# Substitutions in an antibody Fv against a Providencia phage-related protein

The target is a putative DNA-binding phage-related protein from Providencia.

Target sequence: MKNDDLALVSLADLKAELLQDNEVQQRYLELQVRKALIYDLKSARIAKKLTQSQVADRMHTQKQNVSRLEQGEFDPKLGTLLKYAEAVGGRITVDFSQK

Starting Fv, with the heavy chain (HC) and light chain (LC) each numbered sequentially: VH: QVQLVQSGAEVKKPGASVKVSCKASGYTFTSTDMNWMRQAPGQGLEWMGWIKTFYGSSTYADKFQGRVTFTLDTSISTAYMELSRLRSDDTAVYYCARVAIDDDTFRVYWGQGTLVTVSS VL: DVVMTQSPLSLPVTLGQPASISCRSSQSLGRPDDDIALHWYLQKPGQSPQLLIYLVSNRASGVPDRFSGSGSGTDFTLKISRVEAEDVGVYYCMQDDLGLWTFGQGTKLEIK

Here is the predicted structure of the unmutated complex.
């Protein structure tokens, strides 16, 4: 880092500078889509009144795997997401509608 | 140590608006929805609707459609309920509440309630 | 809309005696293979409502085993095997389906 790192930069200014980089912007957008998908899946679980253990049973996995998935801290495999969606009575589809 | 702390009591005149706040702590604010209820003095509980804290989109109970608005300030983990064109029968305690379902527990966390009195 | 109807609306009870509160929904609750989203709350004087029983028959954390819930279809019951002084308050049944909440009118339990 530069020798003038003692000059504090706001988190918002740093984020704005990084998001001007096309590659960084794409990774940020991918993260936002992942967070939205996890939110929707968790919302469906709660709407069906299912515990994490019950979803894990339906997925044939352990409860801690469901817990980690819901925390949104890693990039899950597509197969795992599809199993979760099925466990809560849904499916994942691709929407091509224009905005 | 999940907490929902609501704003203080308010006195309003008919025709005014009121905005009640609900500050959340002890969990990730944008991870679950927020519900709003009210209870008129001596009456039962009445659901007003909910807001999806991640999207900011709301569902309102039919009775309140057109008069109530839910909003968020995610930077301070706070939800708001605004009720407009107040009438005397809007006098009630207003509550926010959050459902939490984890491995082996089903919990509902309620705010302490906010008394709104509408009188001329 | 689902309408929830409680009876009785007022329930005076002698200490140590049993109490029973009925809740009836305007349409059948529960789907095949799903738990029934029917819950009971207690609101003690001057307090916010607190969850007592969830999914028909499960006691919430800290709720004594003298409280029990049962029912299916349209008919649900909360029972207190031996009423104690701290049980005073208003009891509500509530259903939720996809986040839409409907409360019963409430049953006020009082000690005679």
């Amino acid at each position: 880092m530069k020798n003038d790192d003692l000059a504090l930069v706001s988190l918002a200014d740093l984020k704005a500078e990084l998001l001007q980089d096309n590659e960084v912007q794409q990774r940020y957008l991918e993260l936002q889509v992942r967070k939205a998908l996890i939110y929707d899946l968790k919302s469906a679980r709660i709407a069906k009144k299912l515990t994490q253990s019950q979803v894990a049973d339906r997925m044939h996995t352990q409860k801690q795997n469901v817990s980690r998935l819901e925390q949104g801290e890693f990039d899950p495999k597509l197969g795992t997401l599809l199993k979760y969606a099925e466990a809560v009575g849904g499916r994942i589809t691709v929407d091509f509608s224009q905005k | 140590q999940v907490q929902l702390v609501q704003s203080g009591a308010e006195v309003k005149k008919p025709g005014a608006s009121v905005k009640v706040s609900c500050k959340a702590s002890g969990y990730t604010f944008t991870s679950t929805d927020m519900n709003w209820m009210r209870q008129a003095p001596g009456q039962g509980l009445e659901w007003m609707g909910w807001i999806k804290t991640f999207y900011g989109s709301s569902t309102y109970a039919d009775k309140f459609q057109g008069r109530v608005t839910f909003t968020l300030d995610t930077s301070i983990s706070t939800a708001y309920m605004e009720l407009s064109r107040l009438r005397s029968d809007d006098t009630a305690v207003y509550y926010c509440a959050r459902v939490a379902i984890d491995d082996d527990t089903f919990r509902v966390y309620w705010g302490q309630g906010t008394l709104v009195t509408v009188s001329s | 809309d689902v309408v929830m109807t409680q009876s009785p609306l007022s329930l005076p009870v002698t200490l140590g005696q049993p109490a029973s509160i009925s809740c009836r929904s305007s349409q059948s609750l529960g789907r095949p293979d799903d738990d029934i989203a029917l819950h009971w709350y207690l609101q003690k004087p001057g307090q916010s409502p607190q969850l007592l029983i969830y999914l028909v028959s499960n006691r919430a954390s800290g709720v004594p085993d003298r409280f029990s819930g049962s029912g299916s279809g349209t008919d649900f019951t909360l029972k207190i095997s031996r009423v104690e002084a701290e049980d005073v308050g208003v009891y509500y049944c509530m259903q939720d389906d996809l986040g839409l909440w409907t409360f019963g009118q409430g049953t006020k339990l009082e000690i005679k």

Every structure and outcome here is a computed prediction, with no experimental measurement behind it.

## Design 1

LC Ala37 to Arg in CDR-L1 is combined with LC Asp96 to Glu in CDR-L3. The alanine grazes target Lys49, and the aspartate forms a salt bridge with it. The pair is predicted to be neutral, so the starting Fv remains the incumbent, the best design so far.

LC Glu96 keeps the salt bridge. LC Arg37 hydrogen-bonds to the backbone of target Ala47 but brings its positive charge near target Lys48, so attraction and repulsion may cancel.

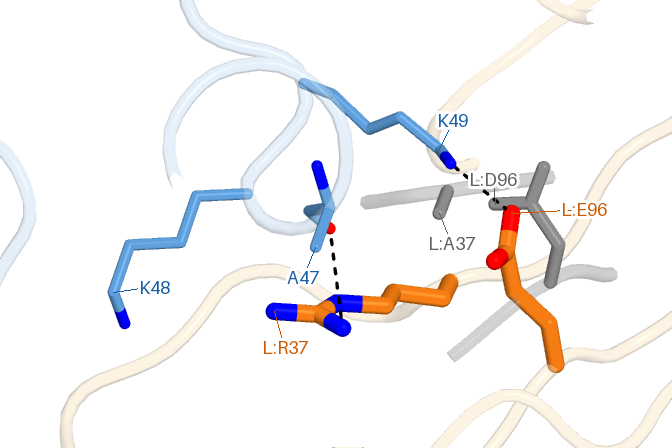
LC Ala37 to Arg and LC Asp96 to Glu, with old side chains gray, new ones orange, and target Ala47, Lys48 and Lys49 blue. Here and below, any dashes link polar atoms that lie close in one sampled model; the discussion ignores those that don't recur across predictions.

## Design 2

CDR-H1 receives HC Ser31 to Pro and HC Asp33 to Pro. The serine brushes target Tyr39 and Lys42, while the aspartate hydrogen-bonds to that tyrosine. Predicted affinity is lower.

No reliable bound arrangement emerges. Proline restricts the backbone and lacks an amide hydrogen, so the substitutions may distort the loop.

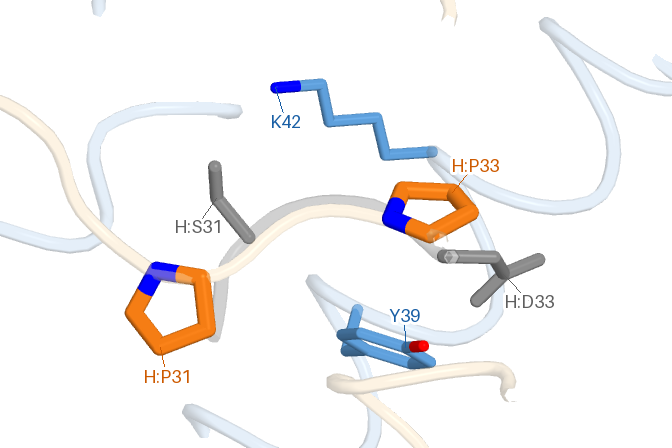
HC Ser31 to Pro and HC Asp33 to Pro, overlaid on the incumbent's pose beside target Tyr39 and Lys42.

## Design 3

HC Ser31 to Trp accompanies LC Ala37 to Ser. Both old residues make only glancing contact, the serine with target Tyr39 and Lys42, the alanine with target Lys49. The combination is computed to be strongly favorable and becomes the incumbent.

HC Trp31 lies against target Lys35, Ile38 and Tyr39, and in CDR-H3, HC Asp104 gains a hydrogen bond to the backbone of target Ser53. LC Ser37 remains peripheral. Surface buried by the indole is a plausible explanation, although neither substitution is tested alone.

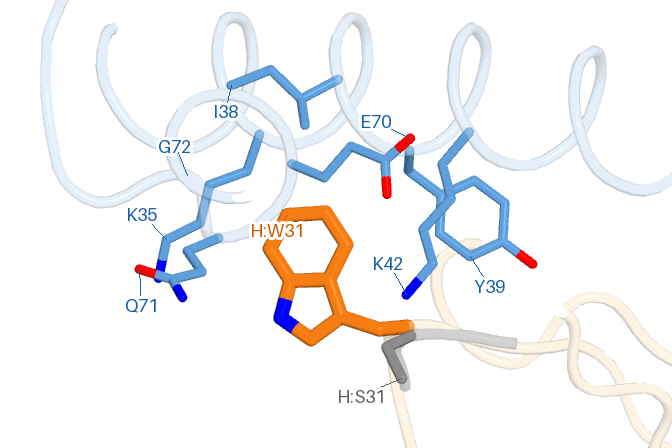
HC Ser31 to Trp among target residues including Lys35, Ile38, Tyr39 and Lys42.

## Design 4

The substitutions are HC Phe54 to Leu in CDR-H2 and HC Asp103 to Gly in CDR-H3. The ring covers Lys35, Ala36 and Tyr39 on a target helix, and the aspartate pairs with target Lys63. The predicted effect is negative.

HC Leu54 no longer reaches target Lys35, and HC Trp31 loses its packing. HC Gly103 makes backbone hydrogen bonds with target Gln52 and Ser53, while HC Asp104 takes over the salt bridge. These gains apparently fail to offset poorer coverage of the helix.

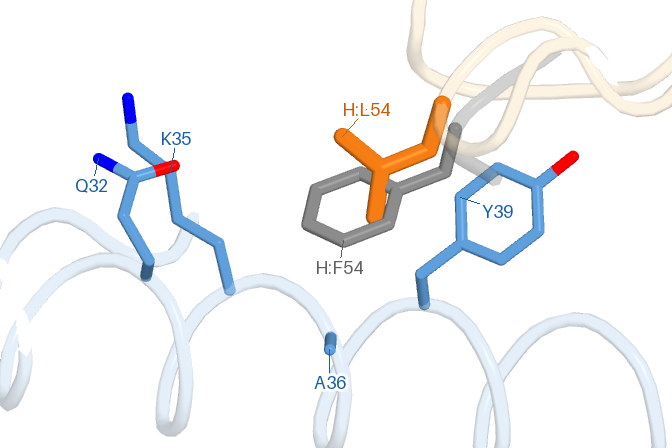
HC Phe54 to Leu beside target Gln32, Lys35, Ala36 and Tyr39.

## Design 5

HC Thr32 to Ile alters a CDR-H1 residue at the fringe of target Tyr39 and Lys42, and HC Phe54 to Gly replaces the ring over target Lys35, Ala36 and Tyr39. The design is predicted to be severely deleterious.

The complex cannot be modelled with confidence. Glycine offers no side chain for packing and may loosen CDR-H2, though the isoleucine could also contribute.

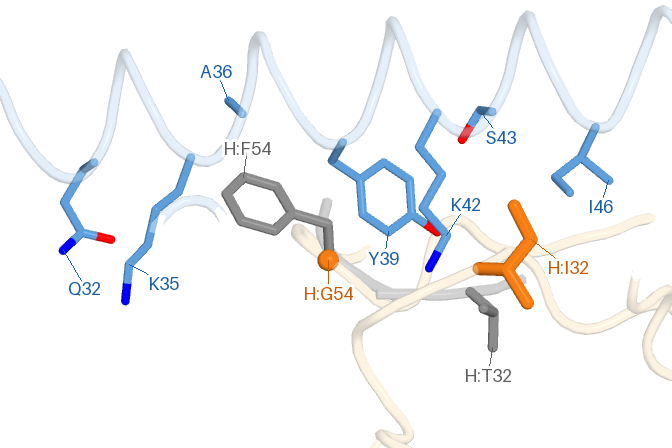
HC Phe54 to Gly and HC Thr32 to Ile near target Lys35, Ala36, Tyr39 and Lys42.

## Design 6

LC Ser37 to Glu and LC Asp96 to Phe both lie beside target Lys49, which the serine skims and the aspartate holds in a salt bridge. Predicted affinity is much lower.

The binding geometry is uncertain. Phenylalanine cannot form the salt bridge, and a carboxylate at LC position 37 seems unable to stand in for it.

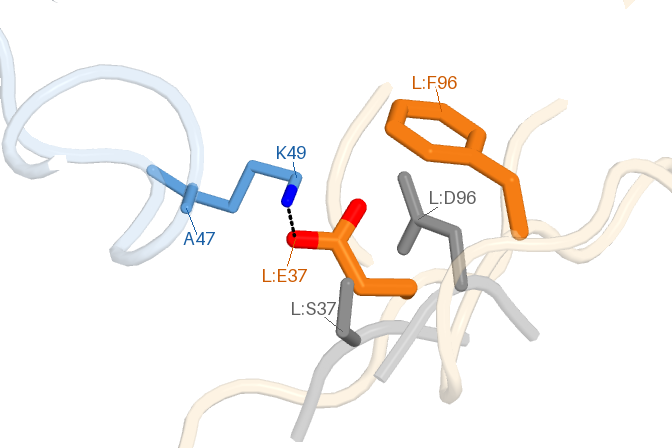
LC Ser37 to Glu and LC Asp96 to Phe with target Ala47 and Lys49.

## Design 7

This design joins HC Thr53 to Ala, in CDR-H2, with LC Asp96 to Glu. The threonine's backbone hydrogen-bonds to target Tyr39, and the aspartate pairs with target Lys49. The result is computed to be unfavorable.

The salt bridge survives, but HC Ala53 loses the hydrogen bond. HC Tyr55 also gives up packing on target Ala36, and HC Asp104 loses packing on target Thr51 and its bond to the target Ser53 backbone. Since Design 1 tolerates the glutamate, a loop shift caused by the alanine seems the likelier explanation.

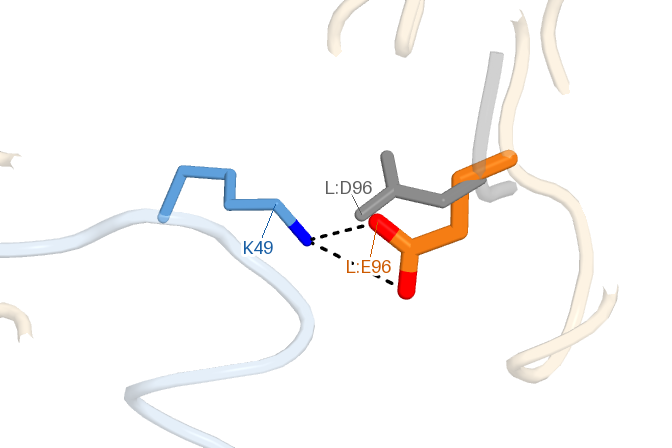
LC Asp96 to Glu opposite target Lys49.

## Design 8

HC Trp31 to Tyr, HC Thr53 to Tyr and HC Asp104 to Asn alter every heavy-chain CDR. The tryptophan rests on target Lys35, Ile38 and Tyr39, the threonine's backbone bonds to that tyrosine, and the aspartate hydrogen-bonds along target Thr51, Gln52 and Ser53. The predicted effect is strongly negative.

Without a dependable model, the causes cannot be separated. Crowding at HC position 53 and weaker hydrogen bonding by the uncharged asparagine are both possible.

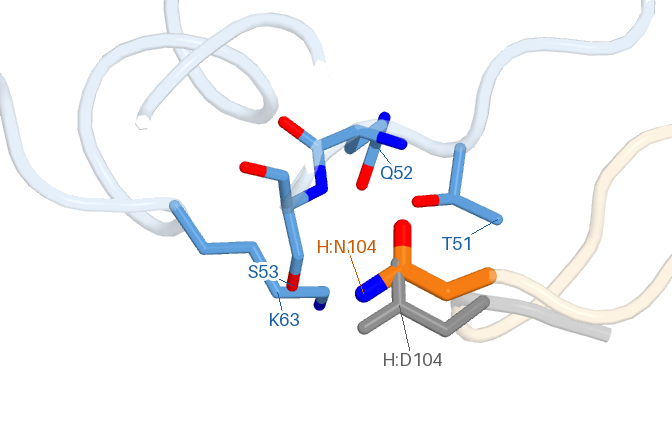
HC Asp104 to Asn, overlaid on the incumbent's pose near target Thr51, Gln52, Ser53 and Lys63.

## Design 9

HC Phe54 to Gly comes with HC Asp102 to Gln and LC Asp96 to Trp. The phenylalanine contacts target Lys35, Ala36 and Tyr39, HC Asp102 in CDR-H3 has no consistent partner, and LC Asp96 pairs with target Lys49. Together they are computed to be highly unfavorable.

No trustworthy placement is found. Removing both the ring and the salt bridge probably weakens separate parts of the interface at once.

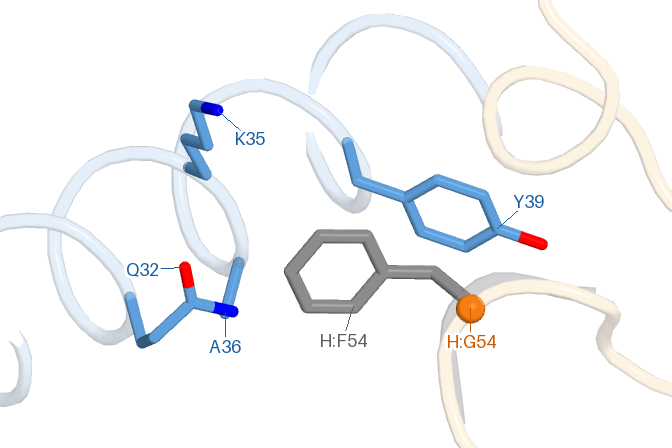
HC Phe54 to Gly, overlaid on the incumbent's pose beside target Gln32, Lys35, Ala36 and Tyr39.

## Design 10

An acidic stretch of CDR-L1 receives LC Asp33 to Gly, LC Asp34 to Tyr and LC Asp35 to Pro. Only the middle aspartate has a steady contact, a salt bridge with target Lys48. The set is predicted to be beneficial and is carried forward.

The LC Gly33 backbone hydrogen-bonds to target Arg58. LC Tyr34 lies against target Lys48, Leu50 and Val88 and bonds to the backbone of target Gly89, while LC Pro35 meets target Lys49 and Leu50. This broader, more nonpolar fit appears to outweigh the lost ion pair.

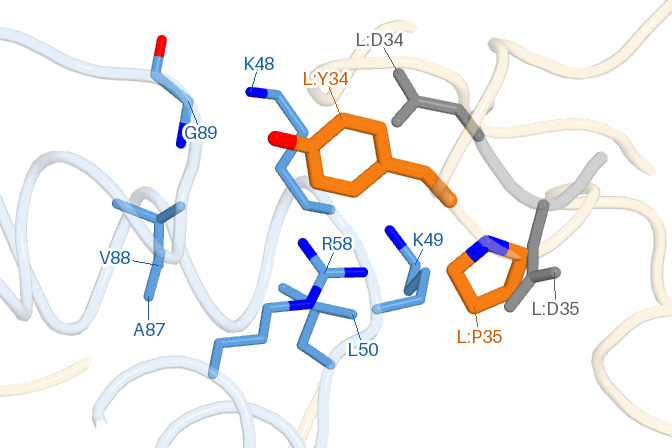
LC Asp34 to Tyr and LC Asp35 to Pro near target Lys48, Lys49, Leu50, Val88 and Gly89.

## Design 11

HC Asp103 to Tyr and HC Phe106 to Arg in CDR-H3 join LC Arg31 to Asp in CDR-L1. The phenylalanine packs against target Lys49, whereas the aspartate only grazes target Gln52 and Lys63, and the arginine target Lys48. Predicted affinity is far lower.

The new contacts cannot be assigned reliably. Arginine at HC position 106 may repel target Lys49, and tyrosine removes a negative charge near target Lys63.

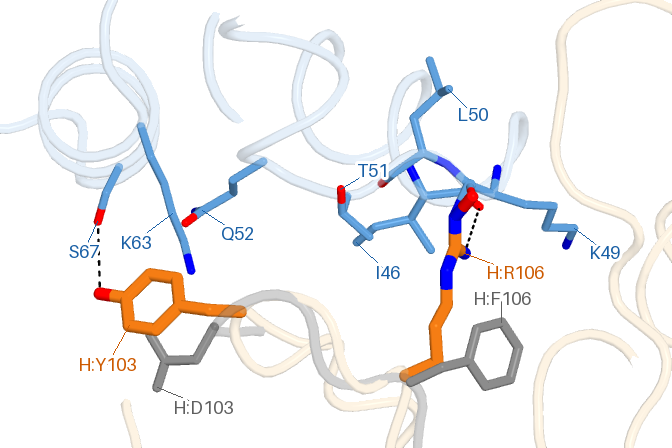
HC Asp103 to Tyr and HC Phe106 to Arg near target Lys49, Gln52 and Lys63.

## Design 12

HC Asp104 to Pro is paired with LC Tyr34 to His. The aspartate touches target Thr51 and Lys63 and hydrogen-bonds to target Gln52 and Ser53; the tyrosine spans target Lys48, Leu50, Val88 and Gly89. The pair is predicted to be deleterious.

HC Pro104 merely brushes target Thr51. LC His34 still meets target Lys48 and Leu50, bonding to the lysine's backbone, but loses the other contacts. Nearby, HC Ile101 loses packing as HC Phe106 gains some. The missing aspartate hydrogen bonds and the smaller ring may both matter.

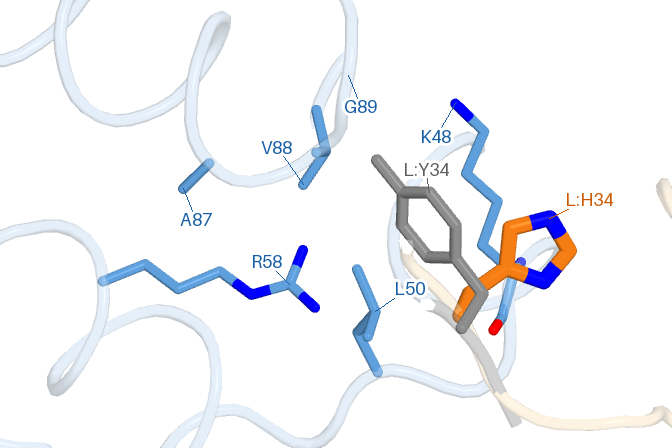
LC Tyr34 to His near target Lys48, Leu50, Val88 and Gly89.

## Design 13

LC Gly33 to Glu and LC Pro35 to Glu flank the CDR-L1 tyrosine. The glycine's backbone bonds to target Arg58, and the proline rests on target Lys49 and Leu50. The predicted effect is negative.

LC Glu33 keeps the backbone bond without adding a salt bridge, and LC Glu35 finds no lasting partner. Packing and loop shape seem to matter more here than negative charge, despite the basic target residues nearby.

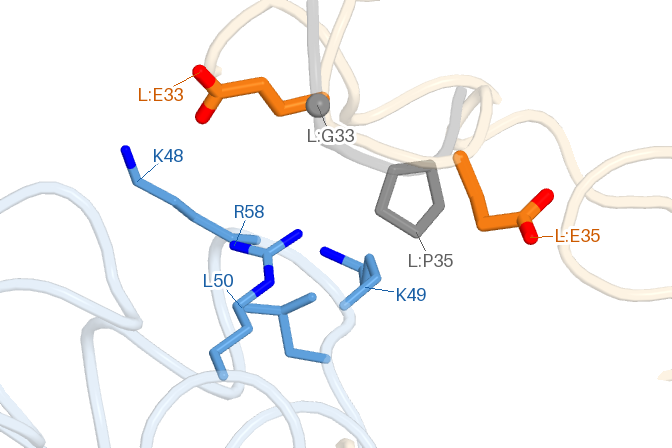
LC Pro35 to Glu and LC Gly33 to Glu with target Lys48, Lys49, Leu50 and Arg58.

## Design 14

HC Phe54 to Ala replaces the ring on target Lys35, Ala36 and Tyr39, while LC Ser37 to Ala changes a residue just within reach of target Lys49. The design is computed to be unfavorable.

LC Ala37 now packs against that lysine, but HC Ala54 retains only target Tyr39. HC Trp31 and HC Tyr55 both lose packing on this tyrosine, although HC Asp33 gains hydrogen bonds. The phenyl ring may help position its aromatic neighbors.

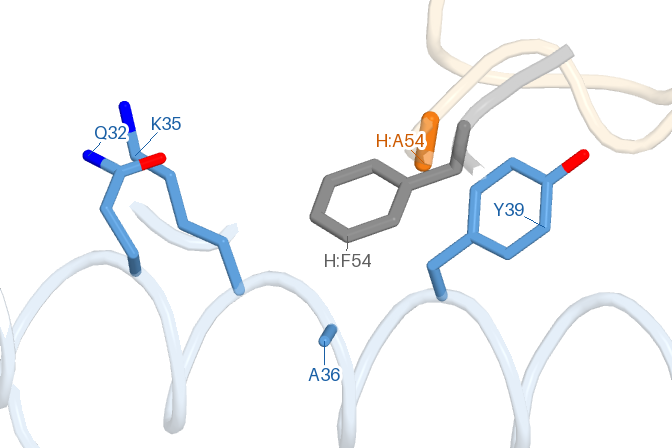
HC Phe54 to Ala beside target Gln32, Lys35, Ala36 and Tyr39.

## Design 15

HC Phe54 to Asn and HC Asp103 to Asn introduce neutral amides. The ring covers target Lys35, Ala36 and Tyr39, and the aspartate lightly touches target Gln52 and Lys63. Predicted affinity is lower than the incumbent's.

HC Asn103 sits much as the aspartate does, while HC Asn54 contacts only target Tyr39. Lost nonpolar coverage is the likely cost, despite new links from HC Asp33 to target Ser43 and from HC Asp102 to target Lys42.

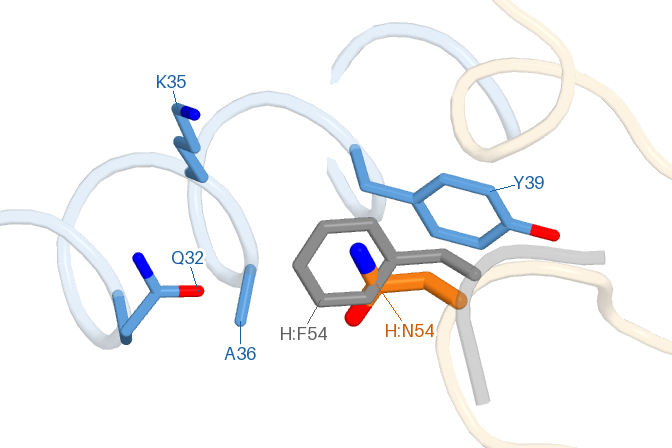
HC Phe54 to Asn beside target Gln32, Lys35, Ala36 and Tyr39.

## Design 16

HC Tyr55 to Ile in CDR-H2 accompanies LC Asp96 to Phe. The tyrosine lies across target Ala36, Tyr39 and Asp40, hydrogen-bonding to the last, and LC Asp96 pairs with target Lys49. The combination is predicted to be strongly deleterious.

No convincing complex results. Neither new side chain can reproduce the polar interaction it replaces, which may explain the loss.

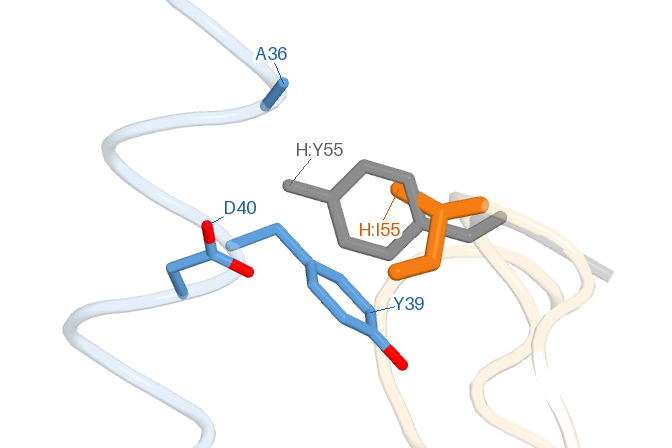
HC Tyr55 to Ile with target Ala36, Tyr39 and Asp40.

## Design 17

HC Phe54 to Thr and LC Asp96 to Pro replace, respectively, the ring on target Lys35, Ala36 and Tyr39 and the ionic partner of target Lys49. The predicted effect is large and negative.

The binding mode is unresolved. Threonine probably covers too little of the helix, while proline removes the charge and may reshape CDR-L3.

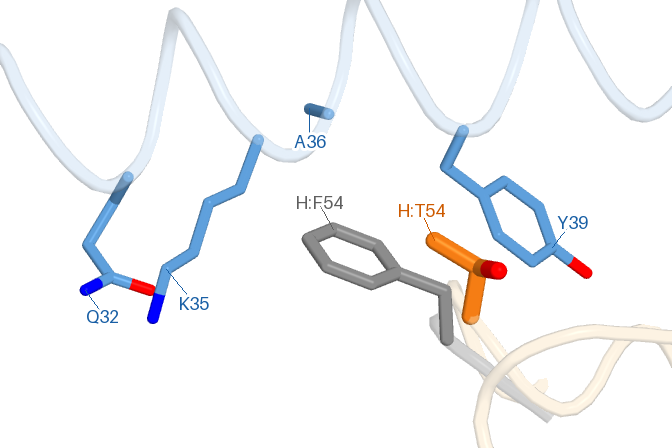
HC Phe54 to Thr, overlaid on the incumbent's pose beside target Gln32, Lys35, Ala36 and Tyr39.

## Design 18

HC Trp31 to Ser and HC Asp33 to Trp move the indole along CDR-H1. In the incumbent, the tryptophan rests on target Ile38 and Tyr39, and the aspartate hydrogen-bonds to that tyrosine. Predicted affinity is higher, and this design becomes the incumbent.

HC Ser31 makes little contact, but HC Trp33 settles against target Ser43, Ile46 and Ala47. The HC Thr32 backbone now bonds to target Tyr39, HC Tyr55 bonds to the backbone of target Ala36, and LC Ser37 packs against target Lys49. The indole may fit better here, where the target's small serine and alanine leave room to approach its isoleucine.

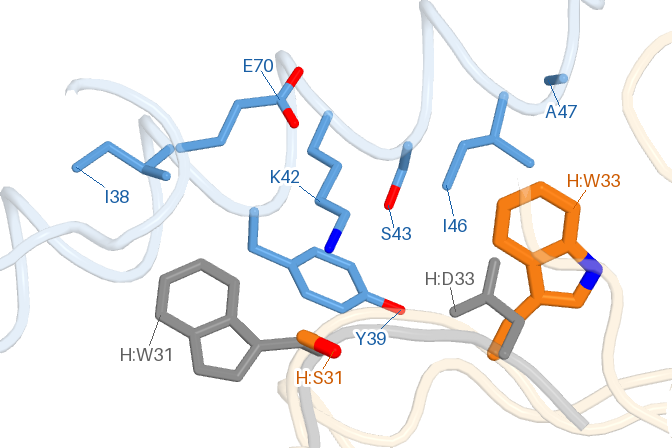
HC Trp31 to Ser and HC Asp33 to Trp near target Ile38, Tyr39, Ser43, Ile46 and Ala47.

## What the target wants from a binder

Design 18 is the best overall, with much higher predicted affinity than the starting Fv and an interface modelled with moderate confidence. It differs from the start by HC Trp33, LC Gly33, LC Tyr34, LC Pro35 and LC Ser37.

Final sequence: VH: QVQLVQSGAEVKKPGASVKVSCKASGYTFTSTWMNWMRQAPGQGLEWMGWIKTFYGSSTYADKFQGRVTFTLDTSISTAYMELSRLRSDDTAVYYCARVAIDDDTFRVYWGQGTLVTVSS VL: DVVMTQSPLSLPVTLGQPASISCRSSQSLGRPGYPISLHWYLQKPGQSPQLLIYLVSNRASGVPDRFSGSGSGTDFTLKISRVEAEDVGVYYCMQDDLGLWTFGQGTKLEIK

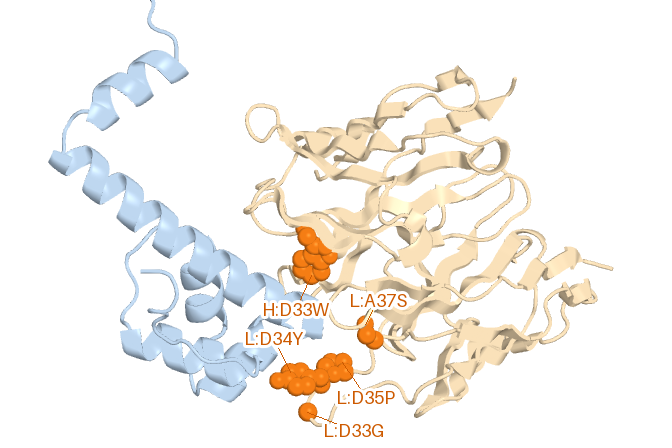
The whole final complex, with the target pale blue, the binder pale orange, and side chains that differ from the start as orange spheres.

Because substitutions are always tested in groups, preferences at single positions are inferences. Along the target helix from Lys35 to Ala47, the predictions favor aromatic coverage by HC Trp33, HC Phe54 and HC Tyr55, supported by backbone hydrogen bonds from HC Thr32 and HC Thr53 to target Tyr39. The aliphatic HC Val99 and HC Ile101, never varied, cover target Ile46.

The predictions favor negative charge where it has a defined partner: a carboxylate at LC position 96 for target Lys49, and HC Asp103 and HC Asp104 near target Lys63 and Ser53. Around target Lys48, Lys49 and Leu50, they otherwise favor packing by HC Phe106, LC Tyr34 and LC Pro35.

They disfavor designs with a smaller, nonaromatic residue at HC position 54, an uncharged one at LC position 96, or arginine at HC position 106. The same holds for the prolines tried in CDR-H1 and CDR-H3, and for acids added to CDR-L1 at the expense of its packing.